# Reading an antibody interface on a helical bacterial protein

Target, a DUF86 domain-containing protein from Bacteria (possibly one domain of it): MPELDVKRLKRYCLTIQENIEDICYLLSEYSDQELLGKRYLLKSLKYSLVEVAEAMANTLQHMLAKLKGEAAESYLEVAEKARRAELMDVELLGRLLFFFKFRNLLIHRYWEIDDKRLLKETRKGYRDFQVFVNKINELLEKR

Starting binder, an antibody Fv with a heavy chain (VH) and a light chain (VL): VH: EVQLVESGGGLVQPGGSLRLSCAASEFKFEHSSMSWVRQAPGKGLEWVSVINVIGGTYYADSVKGRFTISRDSSKNTLYLQMNSLRAEDTAVYYCARRFLSRPKFYWGQGTLVTVSS VL: DIQMTQPPSPLFASVGDRVTITCRASQSDVFYLAWYQQKPGKAPKLLIYKASFLASGVPSRFSGSGSETEFTLTISSLQPDDFATYYCQQFGLNPYTFGQGTKVEIK

Modelled complex:
Amino acid sequence: MPELDVKRLKRYCLTIQENIEDICYLLSEYSDQELLGKRYLLKSLKYSLVEVAEAMANTLQHMLAKLKGEAAESYLEVAEKARRAELMDVELLGRLLFFFKFRNLLIHRYWEIDDKRLLKETRKGYRDFQVFVNKINELLEKR
Amino acid sequence: EVQLVESGGGLVQPGGSLRLSCAASEFKFEHSSMSWVRQAPGKGLEWVSVINVIGGTYYADSVKGRFTISRDSSKNTLYLQMNSLRAEDTAVYYCARRFLSRPKFYWGQGTLVTVSS
Amino acid sequence: DIQMTQPPSPLFASVGDRVTITCRASQSDVFYLAWYQQKPGKAPKLLIYKASFLASGVPSRFSGSGSETEFTLTISSLQPDDFATYYCQQFGLNPYTFGQGTKVEIK
């Protein structure tokens, strides 16, 4: 289906993949106690999560526009509309809705997120970013 | 300093099997994308296989169906199970931690596999 | 699969020469490209990542350029330590294939 801008979607996936690598680097090179003592590394982790959320939202928004003729005005609306439209696995999109809520907390209510919670949620959820990239790549390869 | 150490190479007959291991220090495999790359004597580098952070595996066409990549995060060890070996599989096998966009790349020193009667 | 083609070995050069090695992709889906240097009996060493960025500890005489289907490694003034085999590797689509290698030999 030539409706999708394949090059744009591949670029979003590459951005997500780069940030998965950065997250994995931190998680593989440092213990949680070490990370908790290195505040600037935690700031870089937050930045990576924000970049992933933006690239994922841009991906879903593009798919909504091209495949369904819909638009969304927020991260939460993008995820909700994508889930309703079943653009990909519904369970994955449900977990991404939680991730987008977490991203909003990081941006708008940073004082409510302590560093331990940041690490806990990152360890629980970052693998879903790879699942997302894999699904998009599969869709693009079937062309 | 990060080190990758391959082991398990040796001489094996065509049709045989061999399991390669790669042990890592100073980083955890649980959060890493790891790969195997081989180099036949006097030849260039050939990508063999990769395992990503969710356990997804990919293989070169030349080894698909015969080789299996896996890891044991509790032992911080990467494996390559090689079955139905052929003379063409003779090579030094390196394990590698691949990065797309970082200035570092980690290779082991390699382990030699020789497939010969 | 994306095939990566390099100039055939050997590429003859003298100390002080400007040396360029081209790596061509069979399709334009190559987003990241790495260059490696390998000397006999040793594992490859990363020189360039993301087509144009120097890896840690690599001398500034090495540079990379290019995009899409054509990528170039340049050694601005060849040194005796630079006689080696050079490989490119693409990171656009799995499998992340290598070029066949180009050996730089003394003229």

Every structure and outcome here is computed, not measured: predicted interface quality decides whether a change counts as better or worse, and real binding remains unknown. Residues are numbered sequentially along each chain, not by an antibody scheme.

The site lies on helices of the target. One stretch runs from the target's Lys7 to Glu29, another from its Arg123 to Asn137. It mixes charged residues, such as Lys10, Glu18, Asp22 and Arg127, with greasier ones, such as Leu14, Tyr25, Tyr126 and Val131. In the starting model, the heavy chain covers much of both stretches, while the light chain sits near the target's Lys7, Lys10, Leu14 and Glu18.

Each trial alters the template, meaning the best design so far. A change that does better becomes part of the next template; otherwise the template stays as it is.

## CDR-H1 and CDR-H3 over the first stretch

Q: Trial 1 makes heavy-chain Ser32Asn, in CDR-H1. Does the variant gain or lose affinity for the target compared with the template?

A: It is predicted to lose affinity, so the template stays. Heavy-chain Ser32 has only a slight contact with the target's Ser28. With Asn32, the model no longer settles on a reliable placement, so there are no new contacts to read. Asn is also polar but larger, and the extra bulk may be unwelcome here.

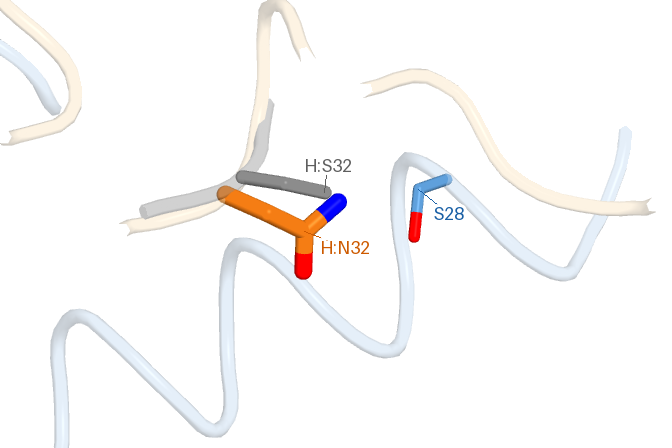
Close-up of heavy-chain Ser32Asn near the target's Ser28, with the old side chain in gray, the new one in orange and the target's residues in blue. These views use one predicted model apiece and draw its polar contacts as dashes; the text follows the consensus of the predictions, so the two can differ.

Q: Trial 2 joins heavy-chain Lys28Leu, in CDR-H1, + heavy-chain Ser101Thr, in CDR-H3. Statement: this pair would impair recognition of the target. True?

A: True, recognition is predicted to be impaired, and neither change is kept. Lys28 bonds to the target's Ser28 backbone to backbone, while Ser101 packs against the target's Glu18. The variant yields no dependable pose. Leu removes a positive charge and Thr adds a little bulk, but the trial cannot say which change does the harm.

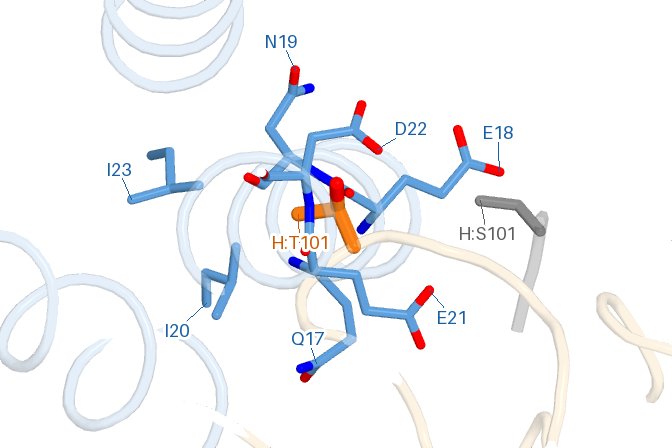
Close-up of heavy-chain Ser101Thr, laid onto the earlier design's pose, with target residues including Glu18, Glu21 and Asp22.

Q: Trial 3 makes heavy-chain Phe99Arg, in CDR-H3. Helps, hurts, or neutral?

A: Hurts, according to the prediction, and the template is unchanged. Phe99 packs on the target's Glu21 and Tyr25. Arg could in principle attract Glu21 by charge, yet the model finds no trustworthy arrangement for it. A likely reason is the loss of the aromatic ring that sits against Tyr25.

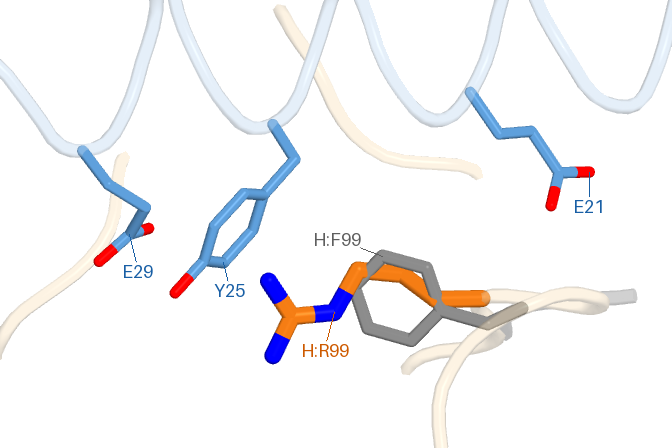
Close-up of heavy-chain Phe99Arg with the target's Glu21, Tyr25 and Glu29.

## CDR-H2 and the light-chain loops

Q: Trial 4 joins heavy-chain Ile54Leu, in CDR-H2, + light-chain Asp29Val, in CDR-L1. Is the pair likely to compromise the hold of the binder on the target?

A: Yes, the predicted hold is compromised, and both changes are dropped. Ile54 packs on the target's Arg127, Gln130 and Val131; Asp29 forms a salt bridge with the target's Lys10. No firm pose emerges for the variant. Val cannot carry the charge that pairs with Lys10, which may explain some of the loss, but Leu54 is not tested alone and may contribute too.

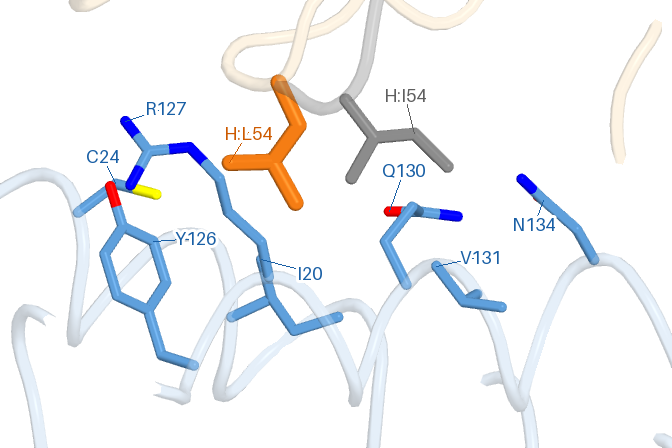
Close-up of heavy-chain Ile54Leu with target residues including Arg127, Gln130 and Val131.

Q: Trial 5 makes light-chain Leu93Phe, in CDR-L3. True or false: it strengthens binding to the target.

A: True, binding is predicted to improve, and Phe93 joins the template. Leu93 only grazes the target's Lys10. Phe93 packs on both Lys10 and the target's Asn137, bringing the second stretch into contact with this loop. The larger aromatic side chain probably helps by covering more of the surface.

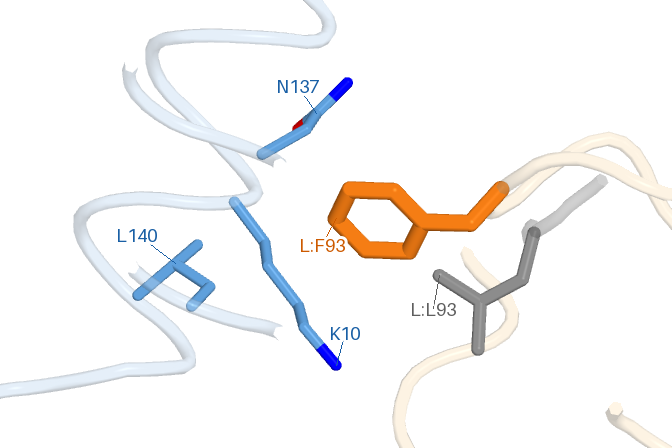
Close-up of light-chain Leu93Phe with the target's Lys10, Asn137 and Leu140.

## CDR-H3 and CDR-H1 at the core

Q: Trial 6 makes heavy-chain Leu100Arg, in CDR-H3. Does the variant gain or lose affinity compared with the template, which now carries light-chain Phe93?

A: A loss of affinity is predicted, so Leu100 remains. It packs on the target's Gln17, Glu18 and Glu21, and its backbone hydrogen-bonds to Glu21. Arg brings a positive charge towards acidic neighbors, yet the variant has no reliable modelled placement. The long, charged side chain seems a poor substitute for compact, greasy Leu.

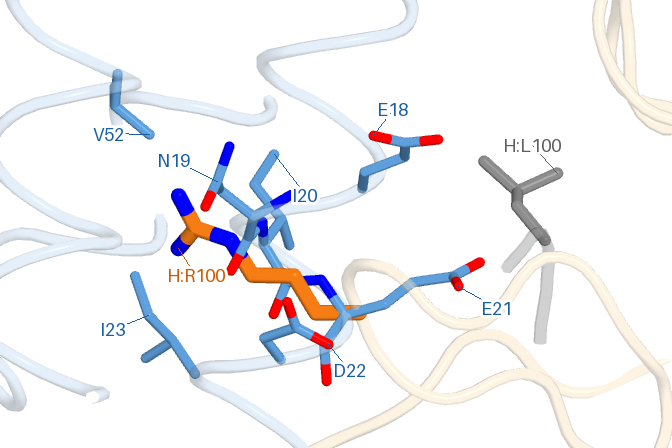
Close-up of heavy-chain Leu100Arg, laid onto the earlier design's pose, with target residues including Glu18 and Glu21.

Q: Trial 7 makes heavy-chain His31Asp, in CDR-H1. Statement: it would impair recognition of the target. True?

A: True, and the predicted damage is large; His31 stays. His31 packs on the target's Cys24, Leu27, Ser28 and Tyr126 and hydrogen-bonds to Arg123 and Tyr126. With Asp31, the model loses any clear binding pose. Asp might attract Arg123, but it has no ring to fill the space among those neighbors, a plausible cause of the drop.

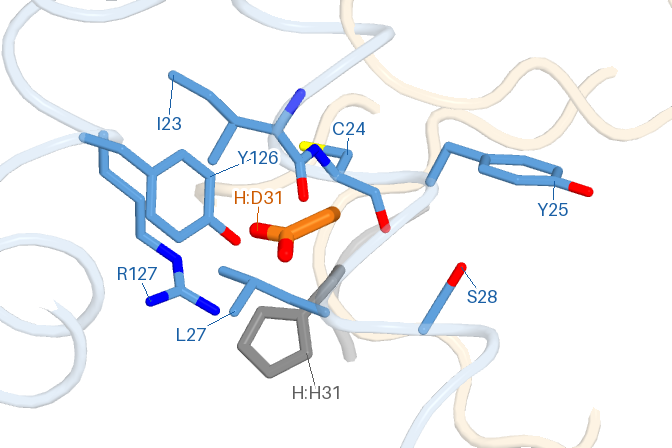
Close-up of heavy-chain His31Asp, laid onto the earlier design's pose, with target residues including Cys24, Leu27, Ser28 and Tyr126.

Q: Trial 8 joins heavy-chain Phe99Leu, in CDR-H3, + light-chain Ser28Arg, in CDR-L1. Helps, hurts, or neutral?

A: Hurts, and by a wide margin in the prediction, so neither is carried forward. In this template Phe99 packs on the target's Tyr25, and light-chain Ser28 lightly meets the target's Lys7. The variant's pose is too uncertain to interpret. Leu lacks the aromatic ring, and Arg puts a positive charge near positive Lys7; either could hurt, and the trial does not separate them.

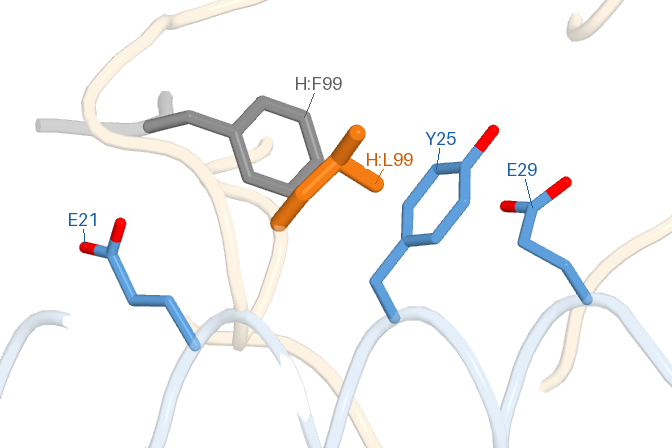
Close-up of heavy-chain Phe99Leu, laid onto the earlier design's pose, with the target's Glu21, Tyr25 and Glu29.

Q: Trial 9 joins heavy-chain Arg97Trp + heavy-chain Arg102Gln, both in CDR-H3. Is the pair likely to compromise the hold on the target?

A: Yes, and severely, by the model's estimate; both arginines stay. Arg97 forms a salt bridge with the target's Glu29 and a hydrogen bond to its Ser28. Arg102 forms a salt bridge with the target's Asp22 and packs on Tyr25. No convincing pose remains after the changes. Neither Trp nor Gln is charged, so losing both salt bridges is the likely reason, though their separate shares are unknown.

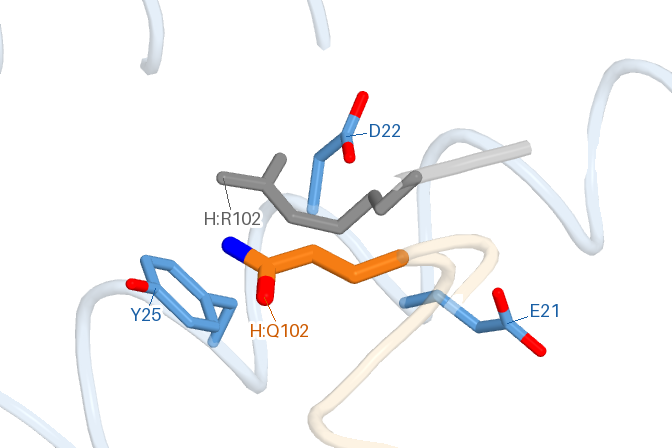
Close-up of heavy-chain Arg102Gln, laid onto the earlier design's pose, with the target's Glu21, Asp22 and Tyr25.

Q: Trial 10 makes heavy-chain Leu100Ile, in CDR-H3. True or false: it strengthens binding to the target.

A: False; predicted binding is essentially unchanged, and the template keeps Leu100. Ile100 still packs on the target's Gln17 and Glu21 and keeps the backbone hydrogen bond to Glu21, giving up only the packing on Glu18. Ile and Leu are similar in size and greasiness, which fits the small effect.

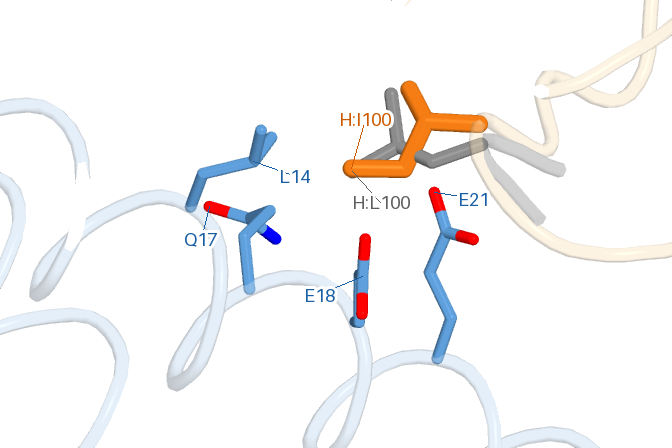
Close-up of heavy-chain Leu100Ile with the target's Leu14, Gln17, Glu18 and Glu21.

## CDR-H2, CDR-H1 and CDR-L1 across both stretches

Q: Trial 11 makes heavy-chain Asn52Asp, in CDR-H2. Does the variant gain or lose affinity compared with the template?

A: It is predicted to gain affinity, and Asp52 enters the template. Asn52 has only faint contact with the target's Gln130 and Asn134. Asp52 packs on Gln130 and hydrogen-bonds to Asn134. The two side chains are nearly the same size, so the firmer polar contact, rather than added bulk, probably accounts for the gain.

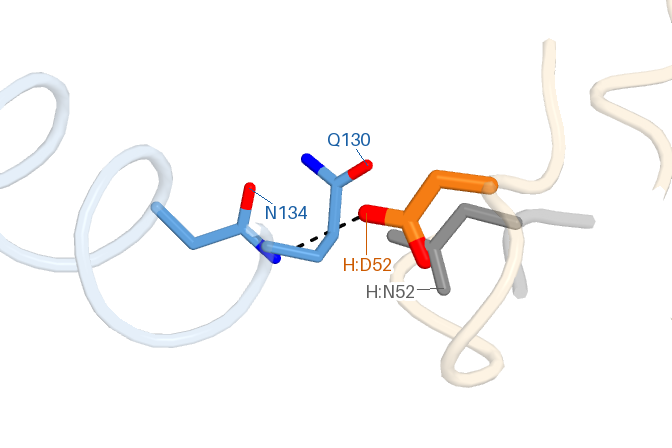
Close-up of heavy-chain Asn52Asp with the target's Gln130 and Asn134.

Q: Trial 12 joins heavy-chain His31Tyr, in CDR-H1, + light-chain Tyr32Gln, in CDR-L1. Statement: this pair would impair recognition of the target. True?

A: Not true; recognition is predicted to improve, and both changes are carried forward. Tyr31 keeps His31's packing on the target's Cys24, Leu27, Ser28 and Tyr126, while its hydrogen bond goes to Arg123 instead of Tyr126. Gln32 keeps its packing on the target's Leu14 and its hydrogen bond to Glu18, but no longer packs on Glu18.

Elsewhere, heavy-chain Leu100 gains packing on Leu14 and Glu18, and light-chain Val30 on Lys7. Heavy-chain Arg97 loses its hydrogen bond to Ser28, and light-chain Phe31 its packing on Lys7 and Lys10. Tyr's larger aromatic ring may help, but the gain belongs to the pair.

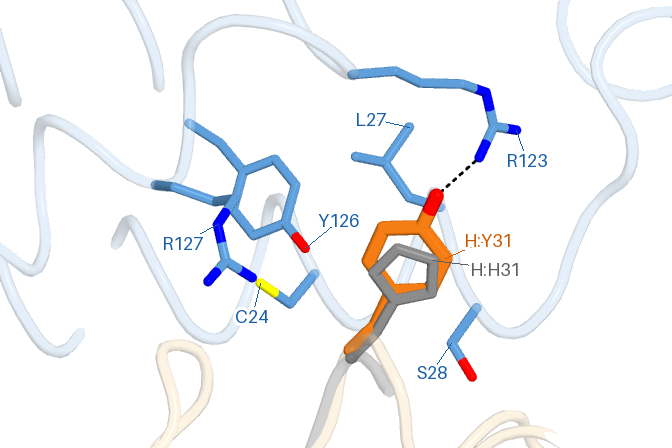
Close-up of heavy-chain His31Tyr with target residues including Cys24, Leu27, Ser28, Arg123 and Tyr126.

Q: Trial 13 joins heavy-chain Ile54Asn, in CDR-H2, + light-chain Val30Glu, in CDR-L1. Helps, hurts, or neutral?

A: Hurts, with a large predicted loss, so the template stands. Asn54 hydrogen-bonds to the backbone of the target's Arg127 and still packs on Arg127 and Gln130, but loses Val131. Glu30 packs on the target's Lys7, Lys10 and Arg11, just as Val30 does. Heavy-chain Val53 gains packing on Cys24, while Leu100 loses Leu14. Swapping greasy Ile for polar Asn may be costly, but these modest shifts do not explain so large a drop, nor show which change causes it.

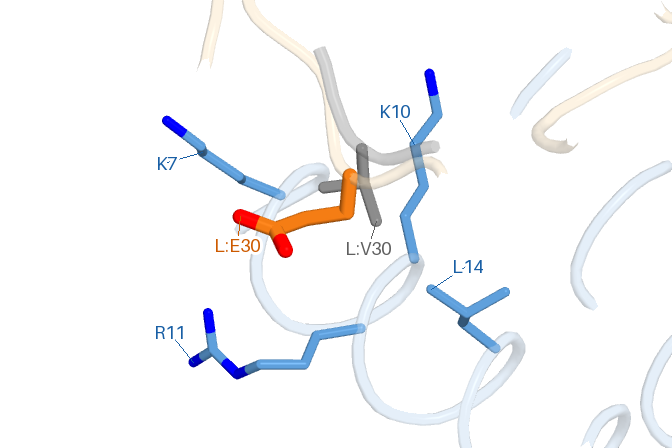
Close-up of light-chain Val30Glu with the target's Lys7, Lys10, Arg11 and Leu14.

## CDR-L3 at the edge

Q: Trial 14 makes light-chain Gly92Trp, in CDR-L3. Is it likely to compromise the hold of the binder on the target?

A: Unlikely; the predicted hold stays about the same, and the template keeps Gly92. Gly92 lies close to the target's Leu14 with little real contact. Trp92 makes only marginal contact with Lys10 and Asn137, while neighboring Phe93 loses its packing on the target's Cys13. The added bulk seems to find little surface to cover.

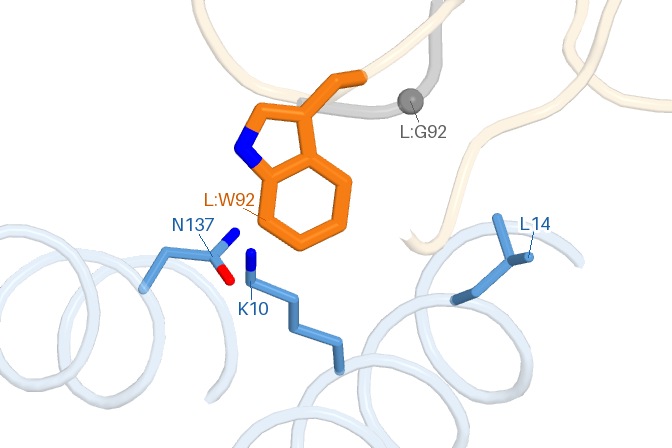
Close-up of light-chain Gly92Trp with the target's Lys10, Leu14 and Asn137.

## The final design

The best design is the template left after trial 12. It differs from the start by heavy-chain His31Tyr + heavy-chain Asn52Asp + light-chain Tyr32Gln + light-chain Leu93Phe. It is predicted to be far better than the start, with a confidently modelled interface.

Final binder, heavy chain and light chain: VH: EVQLVESGGGLVQPGGSLRLSCAASEFKFEYSSMSWVRQAPGKGLEWVSVIDVIGGTYYADSVKGRFTISRDSSKNTLYLQMNSLRAEDTAVYYCARRFLSRPKFYWGQGTLVTVSS VL: DIQMTQPPSPLFASVGDRVTITCRASQSDVFQLAWYQQKPGKAPKLLIYKASFLASGVPSRFSGSGSETEFTLTISSLQPDDFATYYCQQFGFNPYTFGQGTKVEIK

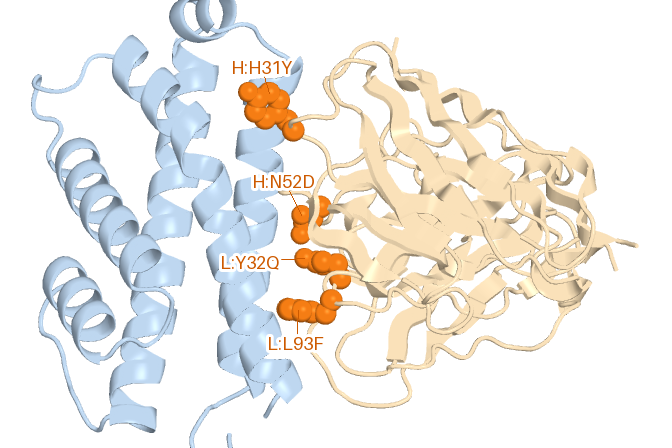
The whole final complex, with the target in pale blue, the binder in pale orange and the side chains that differ from the start as orange spheres.

## What this target wants from a binder

The predictions favor an aromatic side chain at heavy-chain position 31, among the target's Cys24, Leu27, Ser28 and Tyr126. His serves and Asp fails badly; Tyr does well, though it is tested only alongside light-chain Tyr32Gln. Phe at heavy-chain 99 also looks worth keeping against Tyr25: Arg hurts by itself, and Leu hurts in company with another change.

Heavy-chain 100 wants a compact greasy residue. Leu and Ile are nearly interchangeable, while Arg is unfavorable despite the acidic neighbors. Ile at heavy-chain 54 is the safest choice seen, although both alternatives, Leu and Asn, arrive with a second change.

Charge matters where it has a partner. Arg97 and Arg102 of the heavy chain pair with the target's Glu29 and Asp22, and losing both together is predicted to be very costly. Light-chain Asp29 pairs with Lys10, and replacing it is risky, with the same doubt about a paired change. At heavy-chain 52, Asp is favored for its contacts with Gln130 and Asn134.

On the light chain, Phe at 93 is favored for reaching Lys10 and Asn137, whereas bulk at neighboring 92 adds nothing evident. The broad advice is to avoid putting charge in place of packing side chains, to avoid removing paired charges, and not to assume that a larger residue or an opposite charge nearby will help.